The target is the beta-lactamase hydrolase-like protein phosphatase-like domain-containing protein from Moraxella.

Target sequence: MHSSITLYKQIHPCQCQTLAKLGFKSLVNLRFDDESEHQPTSQSIQDSARMAGLDYHHLPIDGSECVDKAKVASFAKLINELPKPVMVFCNSGSRAKRLYQCALISGLI

Starting nanobody, numbered sequentially along the chain: QLQLVESGGGLVQAGGSMRLSCAASRNEPNVVYGWHRQAPGKQRELVAKIKDTSTEYADSVKGRFTISRDNTKNTVYLQMNSLKVEDTAVYYCAAINMDNLRDYWGQGTQVTVSS

In silico complex, binder last:
Amino acid sequence: MHSSITLYKQIHPCQCQTLAKLGFKSLVNLRFDDESEHQPTSQSIQDSARMAGLDYHHLPIDGSECVDKAKVASFAKLINELPKPVMVFCNSGSRAKRLYQCALISGLI
Amino acid sequence: QLQLVESGGGLVQAGGSMRLSCAASRNEPNVVYGWHRQAPGKQRELVAKIKDTSTEYADSVKGRFTISRDNTKNTVYLQMNSLKVEDTAVYYCAAINMDNLRDYWGQGTQVTVSS
Repeated sequence: MHSSITLYKQIHPCQCQTLAKLGFKSLVNLRFDDESEHQPTSQSIQDSARMAGLDYHHLPIDGSECVDKAKVASFAKLINELPKPVMVFCNSGSRAKRLYQCALISGLI
Repeated sequence: QLQLVESGGGLVQAGGSMRLSCAASRNEPNVVYGWHRQAPGKQRELVAKIKDTSTEYADSVKGRFTISRDNTKNTVYLQMNSLKVEDTAVYYCAAINMDNLRDYWGQGTQVTVSS
């Protein structure tokens, strides 16, 4: 288990400063824009992350049970390269947990 | 509202030890407690954090500082050993609720390490 990876629910732009204070260095957003009515856009989170000094990546994946092997590989490569600690987020955190578990089981992280 | 009060700061000789305390007004689940410090002219930096039994430390203090929590007293401690002049700073206790990412800060306590 990488203690430097946090799997989390939707964050909001105003929280990026707090995440920086917690010591996070990178954020990964797994949601497509417009998945829900009151969802912050990727761009708005990216702008706030930049202002807080956080690296930001948008890697949208769908919430289906079957995670594409290519998506798992892309995720693993990104996680291995990003400054740590990293927060990976989606709506509830379950998509992030599934993707992380697949990468672990595959030996890619 | 969750309130944090630091104590235990003061003057200490290099090589010495000091323990800081941070009393929390209530016990909340899913909270990361941390100690941050700010030296004159520097940005505030994370020194150590604790959630449940999991701890993390800044590289500059690893092996010298220990963060701990006494849940029965709602108190977080920072044991600082082998103190160096560069550890001189105002030390702040912080609590961050991981359910809503709200942060709470104490007033700070001065630690001065003399040679």

All structures and binding outcomes here are computed predictions, and none has been measured.

What happens when the binder has glycine in place of Val32 in CDR1 and glutamine in place of Leu101 in CDR3?

Prediction: The design is predicted to bind far worse than its parent, the starting nanobody. In the parent, Val32 rests against target Leu22, and Leu101 sits among target Tyr8, Gln15 and Leu19. The new design has no reliable placement on the target. Glycine removes a side chain and glutamine brings a polar amide to a largely nonpolar patch, so either could be responsible. Changes are carried forward only when a design improves on its parent.

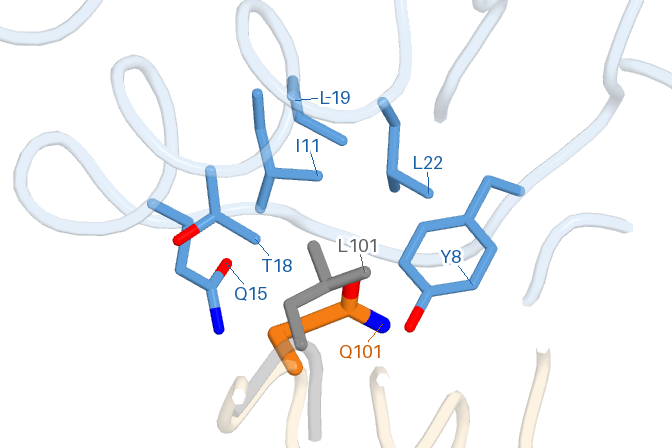
Glutamine in place of Leu101, overlaid on the parent's pose near target Tyr8, Gln15 and Leu19, with the old side chain gray, the new one orange and target residues blue. Here and below, any dashes link polar atoms that lie close in one sampled model; the text counts only contacts that most of the models share.

How does the binder fare with arginine in place of Ser54 in CDR2 and serine in place of Asp99 in CDR3?

Prediction: These changes are predicted to impair binding. Ser54 has no lasting contact, and arginine only grazes target Ser3. Serine at 99 keeps the backbone hydrogen bond that aspartate makes to target Lys9. With that bond intact, the contacts do not explain the decline.

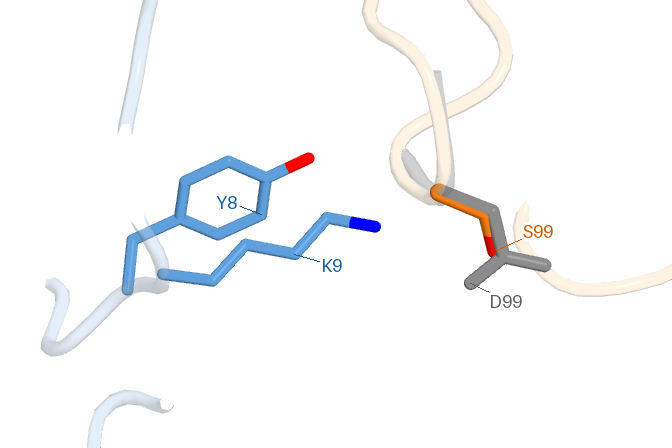
Serine in place of Asp99, beside target Tyr8 and Lys9.

What follows from glutamine in place of Asp99 and asparagine in place of Asp103, both in CDR3?

Prediction: Much worse binding is predicted. The parent's Asp99 makes its backbone bond to target Lys9 and Asp103 forms a salt bridge with target Lys21, whereas this design has no dependable pose. Both changes replace a negative charge with a neutral amide. Losing the partner for target Lys21 is a plausible cause, though neither change is tested alone.

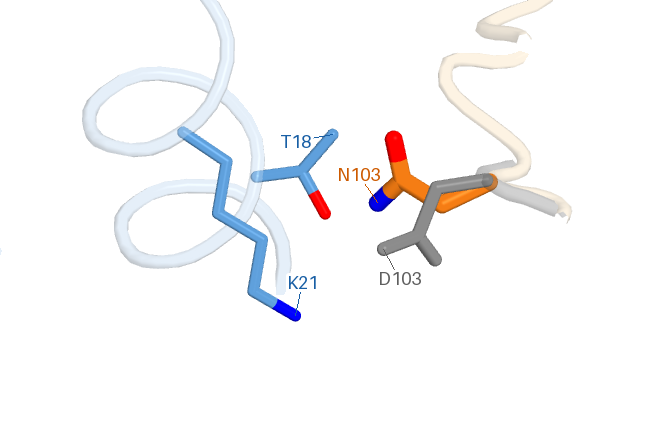
Asparagine in place of Asp103, overlaid on the parent's pose near target Thr18 and Lys21.

What is the effect of tryptophan in place of both Asn100 and Leu101 in CDR3?

Prediction: The pair is predicted to be very harmful. In the parent, Asn100 has a backbone hydrogen bond to target Gln15, and Leu101 fits against target Tyr8, Gln15 and Leu19. With the tryptophans, the binder's position becomes uncertain. Two adjacent indole rings may simply be too bulky for this surface, hydrophobic though they are.

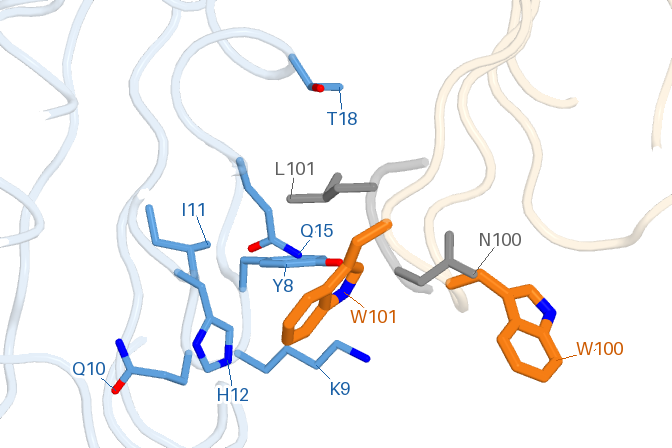
Tryptophans in place of Asn100 and Leu101, overlaid on the parent's pose near target Tyr8, His12 and Gln15.

Suppose CDR3 has glutamine in place of Ile96 and isoleucine in place of Asp99: what then?

Prediction: This design is predicted to bind much worse. The parent's Ile96 lies against Thr18 and Leu22 on the target helix, while Asp99 bonds to target Lys9. No trustworthy complex emerges after the changes. A polar glutamine probably suits the helix face poorly, and a branched isoleucine at 99 might also alter the loop's shape.

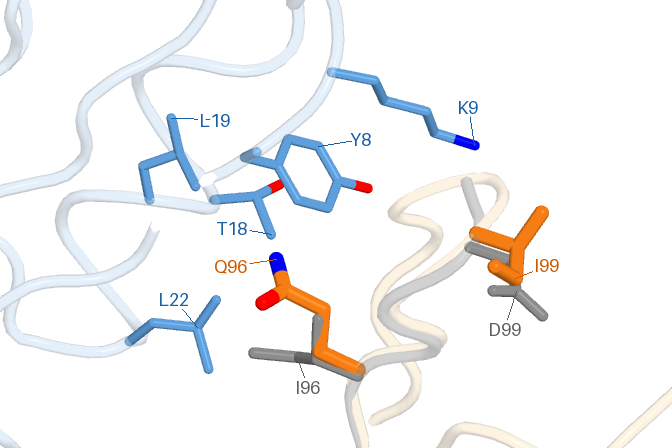
Glutamine in place of Ile96 and isoleucine in place of Asp99, overlaid on the parent's pose near target Lys9, Thr18 and Leu22.

What do phenylalanine in place of Asp99 and leucine in place of Asp103 do to the binder?

Prediction: They are predicted to impair binding severely. The parent uses these positions for the backbone bond to target Lys9 and the salt bridge to target Lys21, and the new pose is too uncertain to assign contacts. Leucine cannot form a salt bridge, so the result again suggests a need for an acid at 103, although Asp99 is lost both times too.

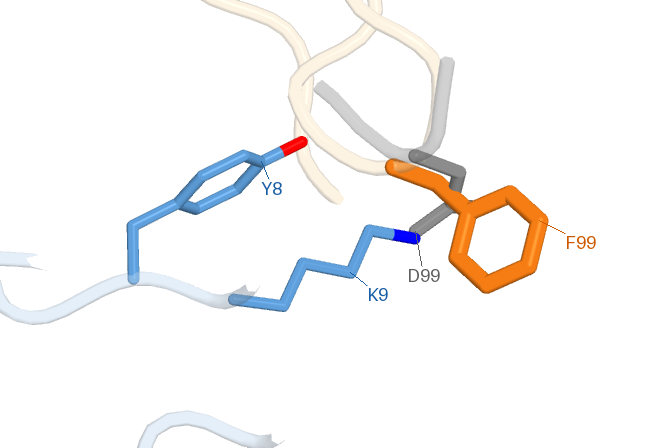
Phenylalanine in place of Asp99, beside target Tyr8 and Lys9.

How does a design with glycine in place of Pro29 in CDR1 and arginine in place of Ser54 compare with the parent?

Prediction: It is predicted to bind far worse. Neither original residue touches the target consistently, yet the design cannot be placed reliably, so direct contacts offer no explanation. The earlier design with Arg54 retains a pose, which casts some suspicion on glycine. Exchanging a rigid proline for so flexible a residue may loosen CDR1.

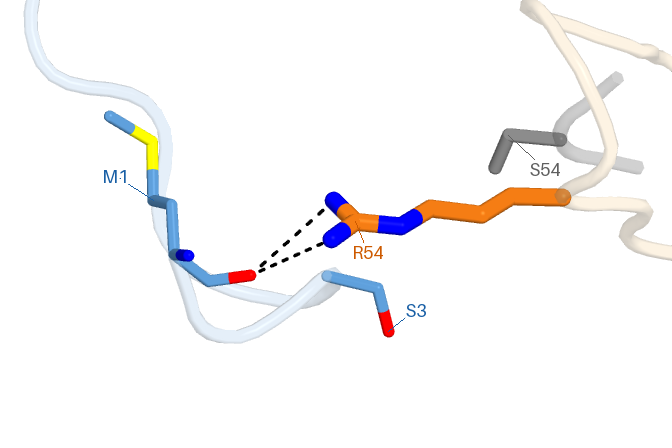
Arginine in place of Ser54, with target Met1 and Ser3.

What comes of aspartate in place of both Glu56 in CDR2 and Asn100 in CDR3?

Prediction: Together they are predicted to improve binding. Glu56 brushes target Ser3, while the shorter aspartate has no regular contact. At 100, the backbone bond to target Gln15 gives way to light contact with target Tyr8 and Gln15. These contacts do not account for the gain, which might reflect the added negative charge or a shift in loop shape. This design becomes the parent, carrying Asp56 and Asp100 forward.

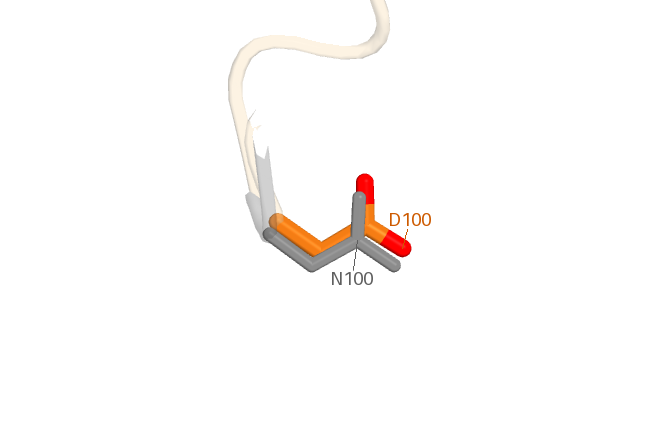
Aspartate in place of Asn100, with no target residue near enough to be drawn.

What happens with arginine in place of Asn97 and glutamate in place of Asp103, both in CDR3?

Prediction: The design is predicted to bind better than its parent. Position 97 has no persistent contact before or after. Glu103 keeps the salt bridge to target Lys21, adds a hydrogen bond to target Thr18 and packs against both. Its extra methylene plausibly gives the same charge a better reach along the helix, although Arg97 may contribute indirectly. Both changes join Asp56 and Asp100 in the new parent.

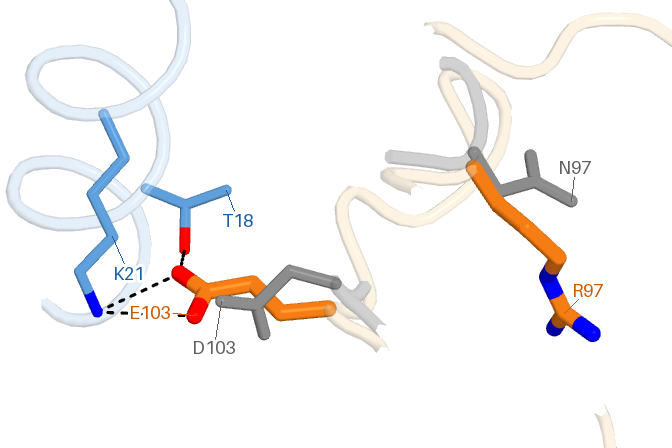
Glutamate in place of Asp103 and arginine in place of Asn97, with target Thr18 and Lys21.

How does binding respond to glycine in place of Pro29 and proline in place of Val32 in CDR1?

Prediction: The combination is predicted to be very harmful. Position 29 still has no stable contact, and Pro32 meets target Leu22 as valine does. Elsewhere, binder Lys49 loses its hydrogen bond to the backbone of target Leu22, and Glu103 loses its bond and packing with target Thr18, while Asp99 gains a backbone bond to target Tyr8. Altering the backbone freedom of CDR1 seems to disturb how the other loops sit.

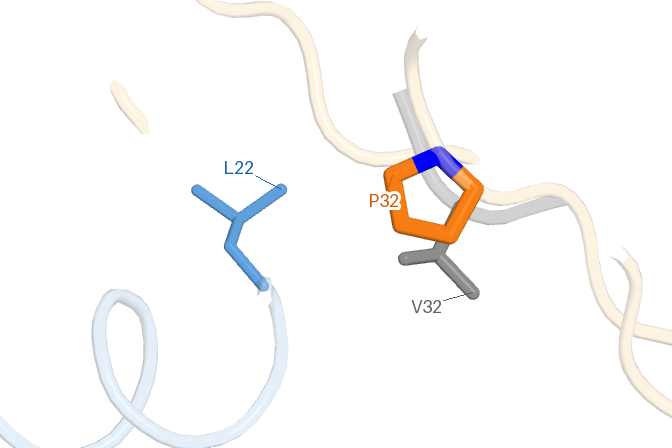
Proline in place of Val32 beside target Leu22, with the parent overlaid on the new pose.

What if CDR2 carries phenylalanine in place of Lys49 and isoleucine in place of Ser54?

Prediction: Binding is predicted to be far worse. The parent's Lys49 donates a hydrogen bond to the backbone of target Leu22, and Ser54 has no lasting partner. The changed binder finds no convincing pose. Phenylalanine cannot supply that bond, and its rigid ring may fit badly where a flexible lysine lies, though Ile54 could share the blame.

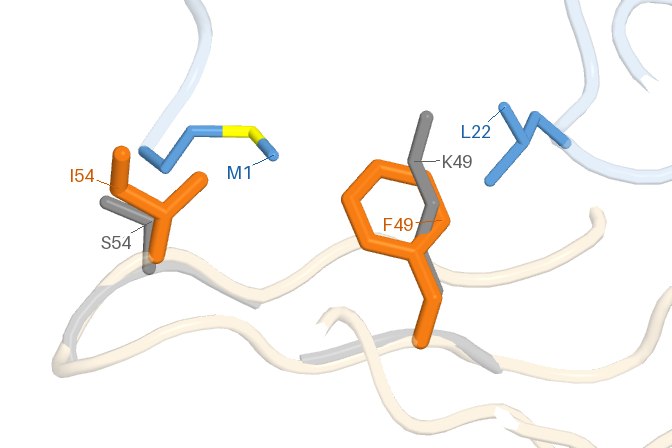
Phenylalanine in place of Lys49 and isoleucine in place of Ser54, overlaid on the parent's pose near target Met1 and Leu22.

Where do isoleucine in place of Asp56 in CDR2 and alanine in place of Ile96 in CDR3 leave the binder?

Prediction: It is predicted to bind much worse. Alanine keeps Ile96's contact with target Leu22 but loses target Thr18. Unlike aspartate, Ile56 packs against target Ser3, Ser4 and Pro85. Binder Leu46 also gains contact with target Gly23, and binder Thr55 a backbone bond to target Ser3. However, binder Val32, Lys49 and Met98 all let go of target Leu22. The binder appears to shift, and the new peripheral contacts seemingly cannot make up for poorer coverage of the helix.

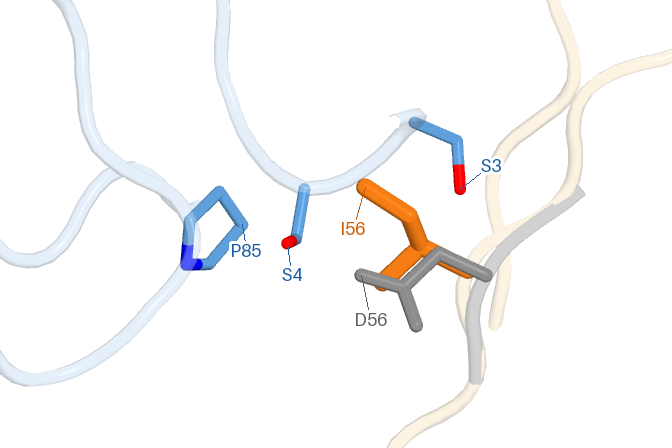
Isoleucine in place of Asp56 near target Ser3, Ser4 and Pro85, with the parent overlaid on the new pose.

What results from glutamate in place of Asp100 and arginine in place of Leu101 in CDR3?

Prediction: These changes are predicted to impair binding greatly. In the parent, Asp100 only skims target Tyr8 and Gln15, whereas Leu101 nestles against both and against target Leu19. The new complex is too uncertain to describe. A likely problem is the cost of burying arginine's charge in the leucine site, though the longer acid at 100 is not ruled out.

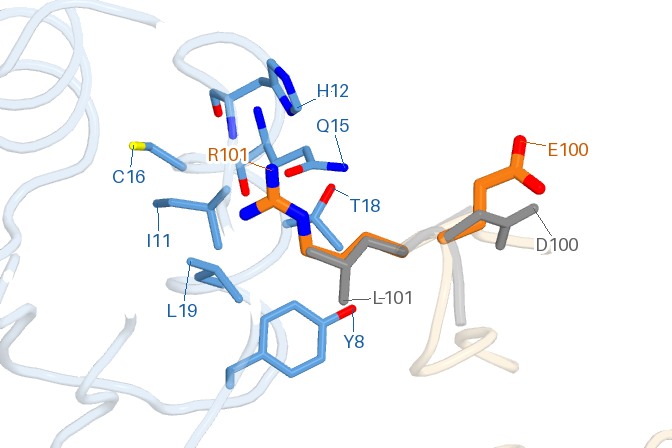
Glutamate in place of Asp100 and arginine in place of Leu101, overlaid on the parent's pose near target Tyr8, Gln15 and Leu19.

How does the binder do with valine in place of Asp99 and tyrosine in place of Glu103?

Prediction: Far worse binding is predicted. Valine preserves the backbone bond to target Lys9. Tyrosine makes only glancing contact with target Thr18 and Lys21, giving up glutamate's hydrogen bond, packing and salt bridge, and binder Met98 no longer rests on target Leu22. The lost contacts point toward position 103, where a neutral ring seems a poor substitute for a flexible acid, but valine may also matter.

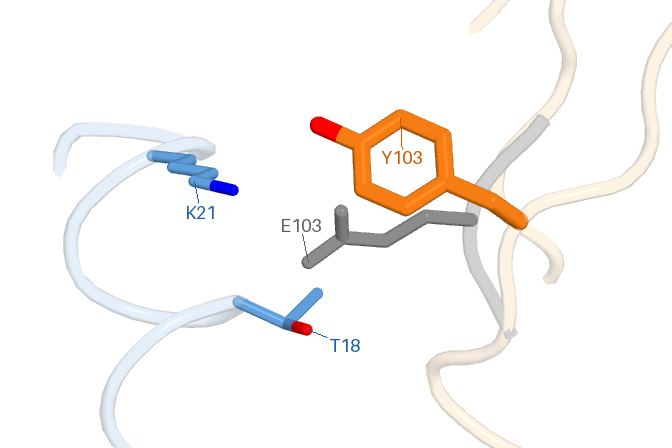
Tyrosine in place of Glu103, beside target Thr18 and Lys21.

What is the effect of leucine in place of Lys49 and methionine in place of Ser54 in CDR2?

Prediction: The pair is predicted to be harmless, leaving binding about the same. Leu49 trades lysine's hydrogen bond to target Leu22 for packing against target Met1 and Leu22. Met54 reaches target Met1, which serine does not, and binder Ile96 and Trp105 gain contact with target Lys21. Nonpolar packing may offset the lost bond, so the bond alone probably does not explain the result with phenylalanine at 49. With no clear gain, the parent is retained.

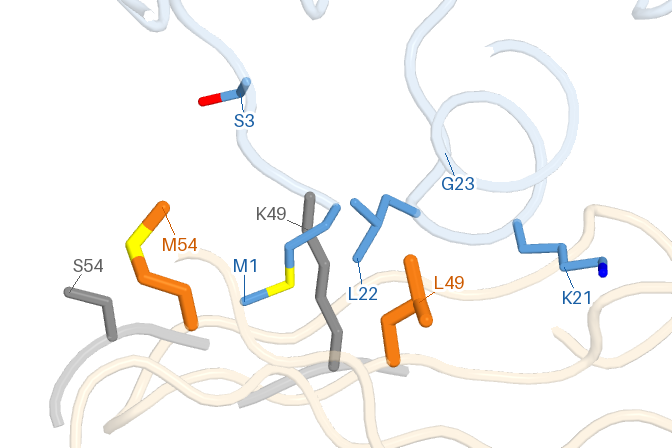
Leucine in place of Lys49 and methionine in place of Ser54, with target Met1, Lys21 and Leu22.

What happens with threonine in place of Asp56 in CDR2 and methionine in place of Leu101 in CDR3?

Prediction: The design is predicted to bind worse. Neither residue at 56 has a regular target contact. Met101 keeps leucine's contacts with target Tyr8, Gln15 and Leu19 and adds target Thr18 and Met87, so lost contacts are not the explanation. The more flexible methionine may cost more to hold in place, or the charge at 56 may matter indirectly.

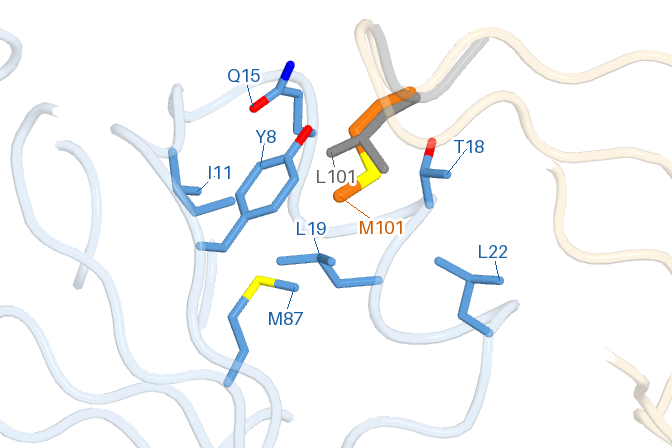
Methionine in place of Leu101, among target Tyr8, Gln15, Thr18, Leu19 and Met87.

The best design overall has aspartate in place of Glu56 and Asn100, arginine in place of Asn97 and glutamate in place of Asp103. It is predicted to bind far better than the starting nanobody, and its interface is modelled with confidence.

Final sequence: QLQLVESGGGLVQAGGSMRLSCAASRNEPNVVYGWHRQAPGKQRELVAKIKDTSTDYADSVKGRFTISRDNTKNTVYLQMNSLKVEDTAVYYCAAIRMDDLREYWGQGTQVTVSS

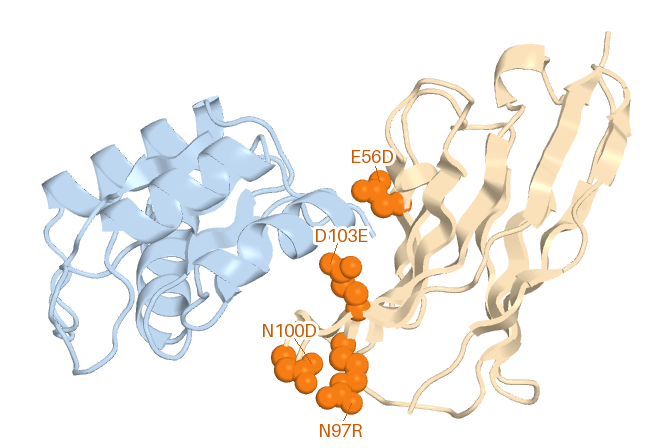
The whole final complex, with the target pale blue, the binder pale orange and the side chains that differ from the start as orange spheres.

The predictions favor a binder whose CDR3 covers the target helix with medium-sized nonpolar side chains: Ile96 against target Thr18 and Leu22, and Leu101 against target Gln15, Leu19 and nearby Tyr8. Binder Val32 and Met98 add packing around target Leu22, while positions 98 and 99 make backbone hydrogen bonds to target Tyr8 and Lys9. An acid is favored at binder position 103, where glutamate reaches both Thr18 and Lys21 of the target, and framework His36 also rests against that lysine. Binder position 49 can meet target Leu22 through lysine's hydrogen bond or, alongside Met54, through leucine's packing.

The predictions disfavor designs that shrink the nonpolar core, make it polar or charged, crowd it with aromatic rings, or remove the acid at 103. Every design that replaces binder Pro29 or Asp99 is also predicted to bind worse, and extra contacts alone are no guarantee of a gain. Because all changes come in pairs, these preferences for individual positions remain inferences.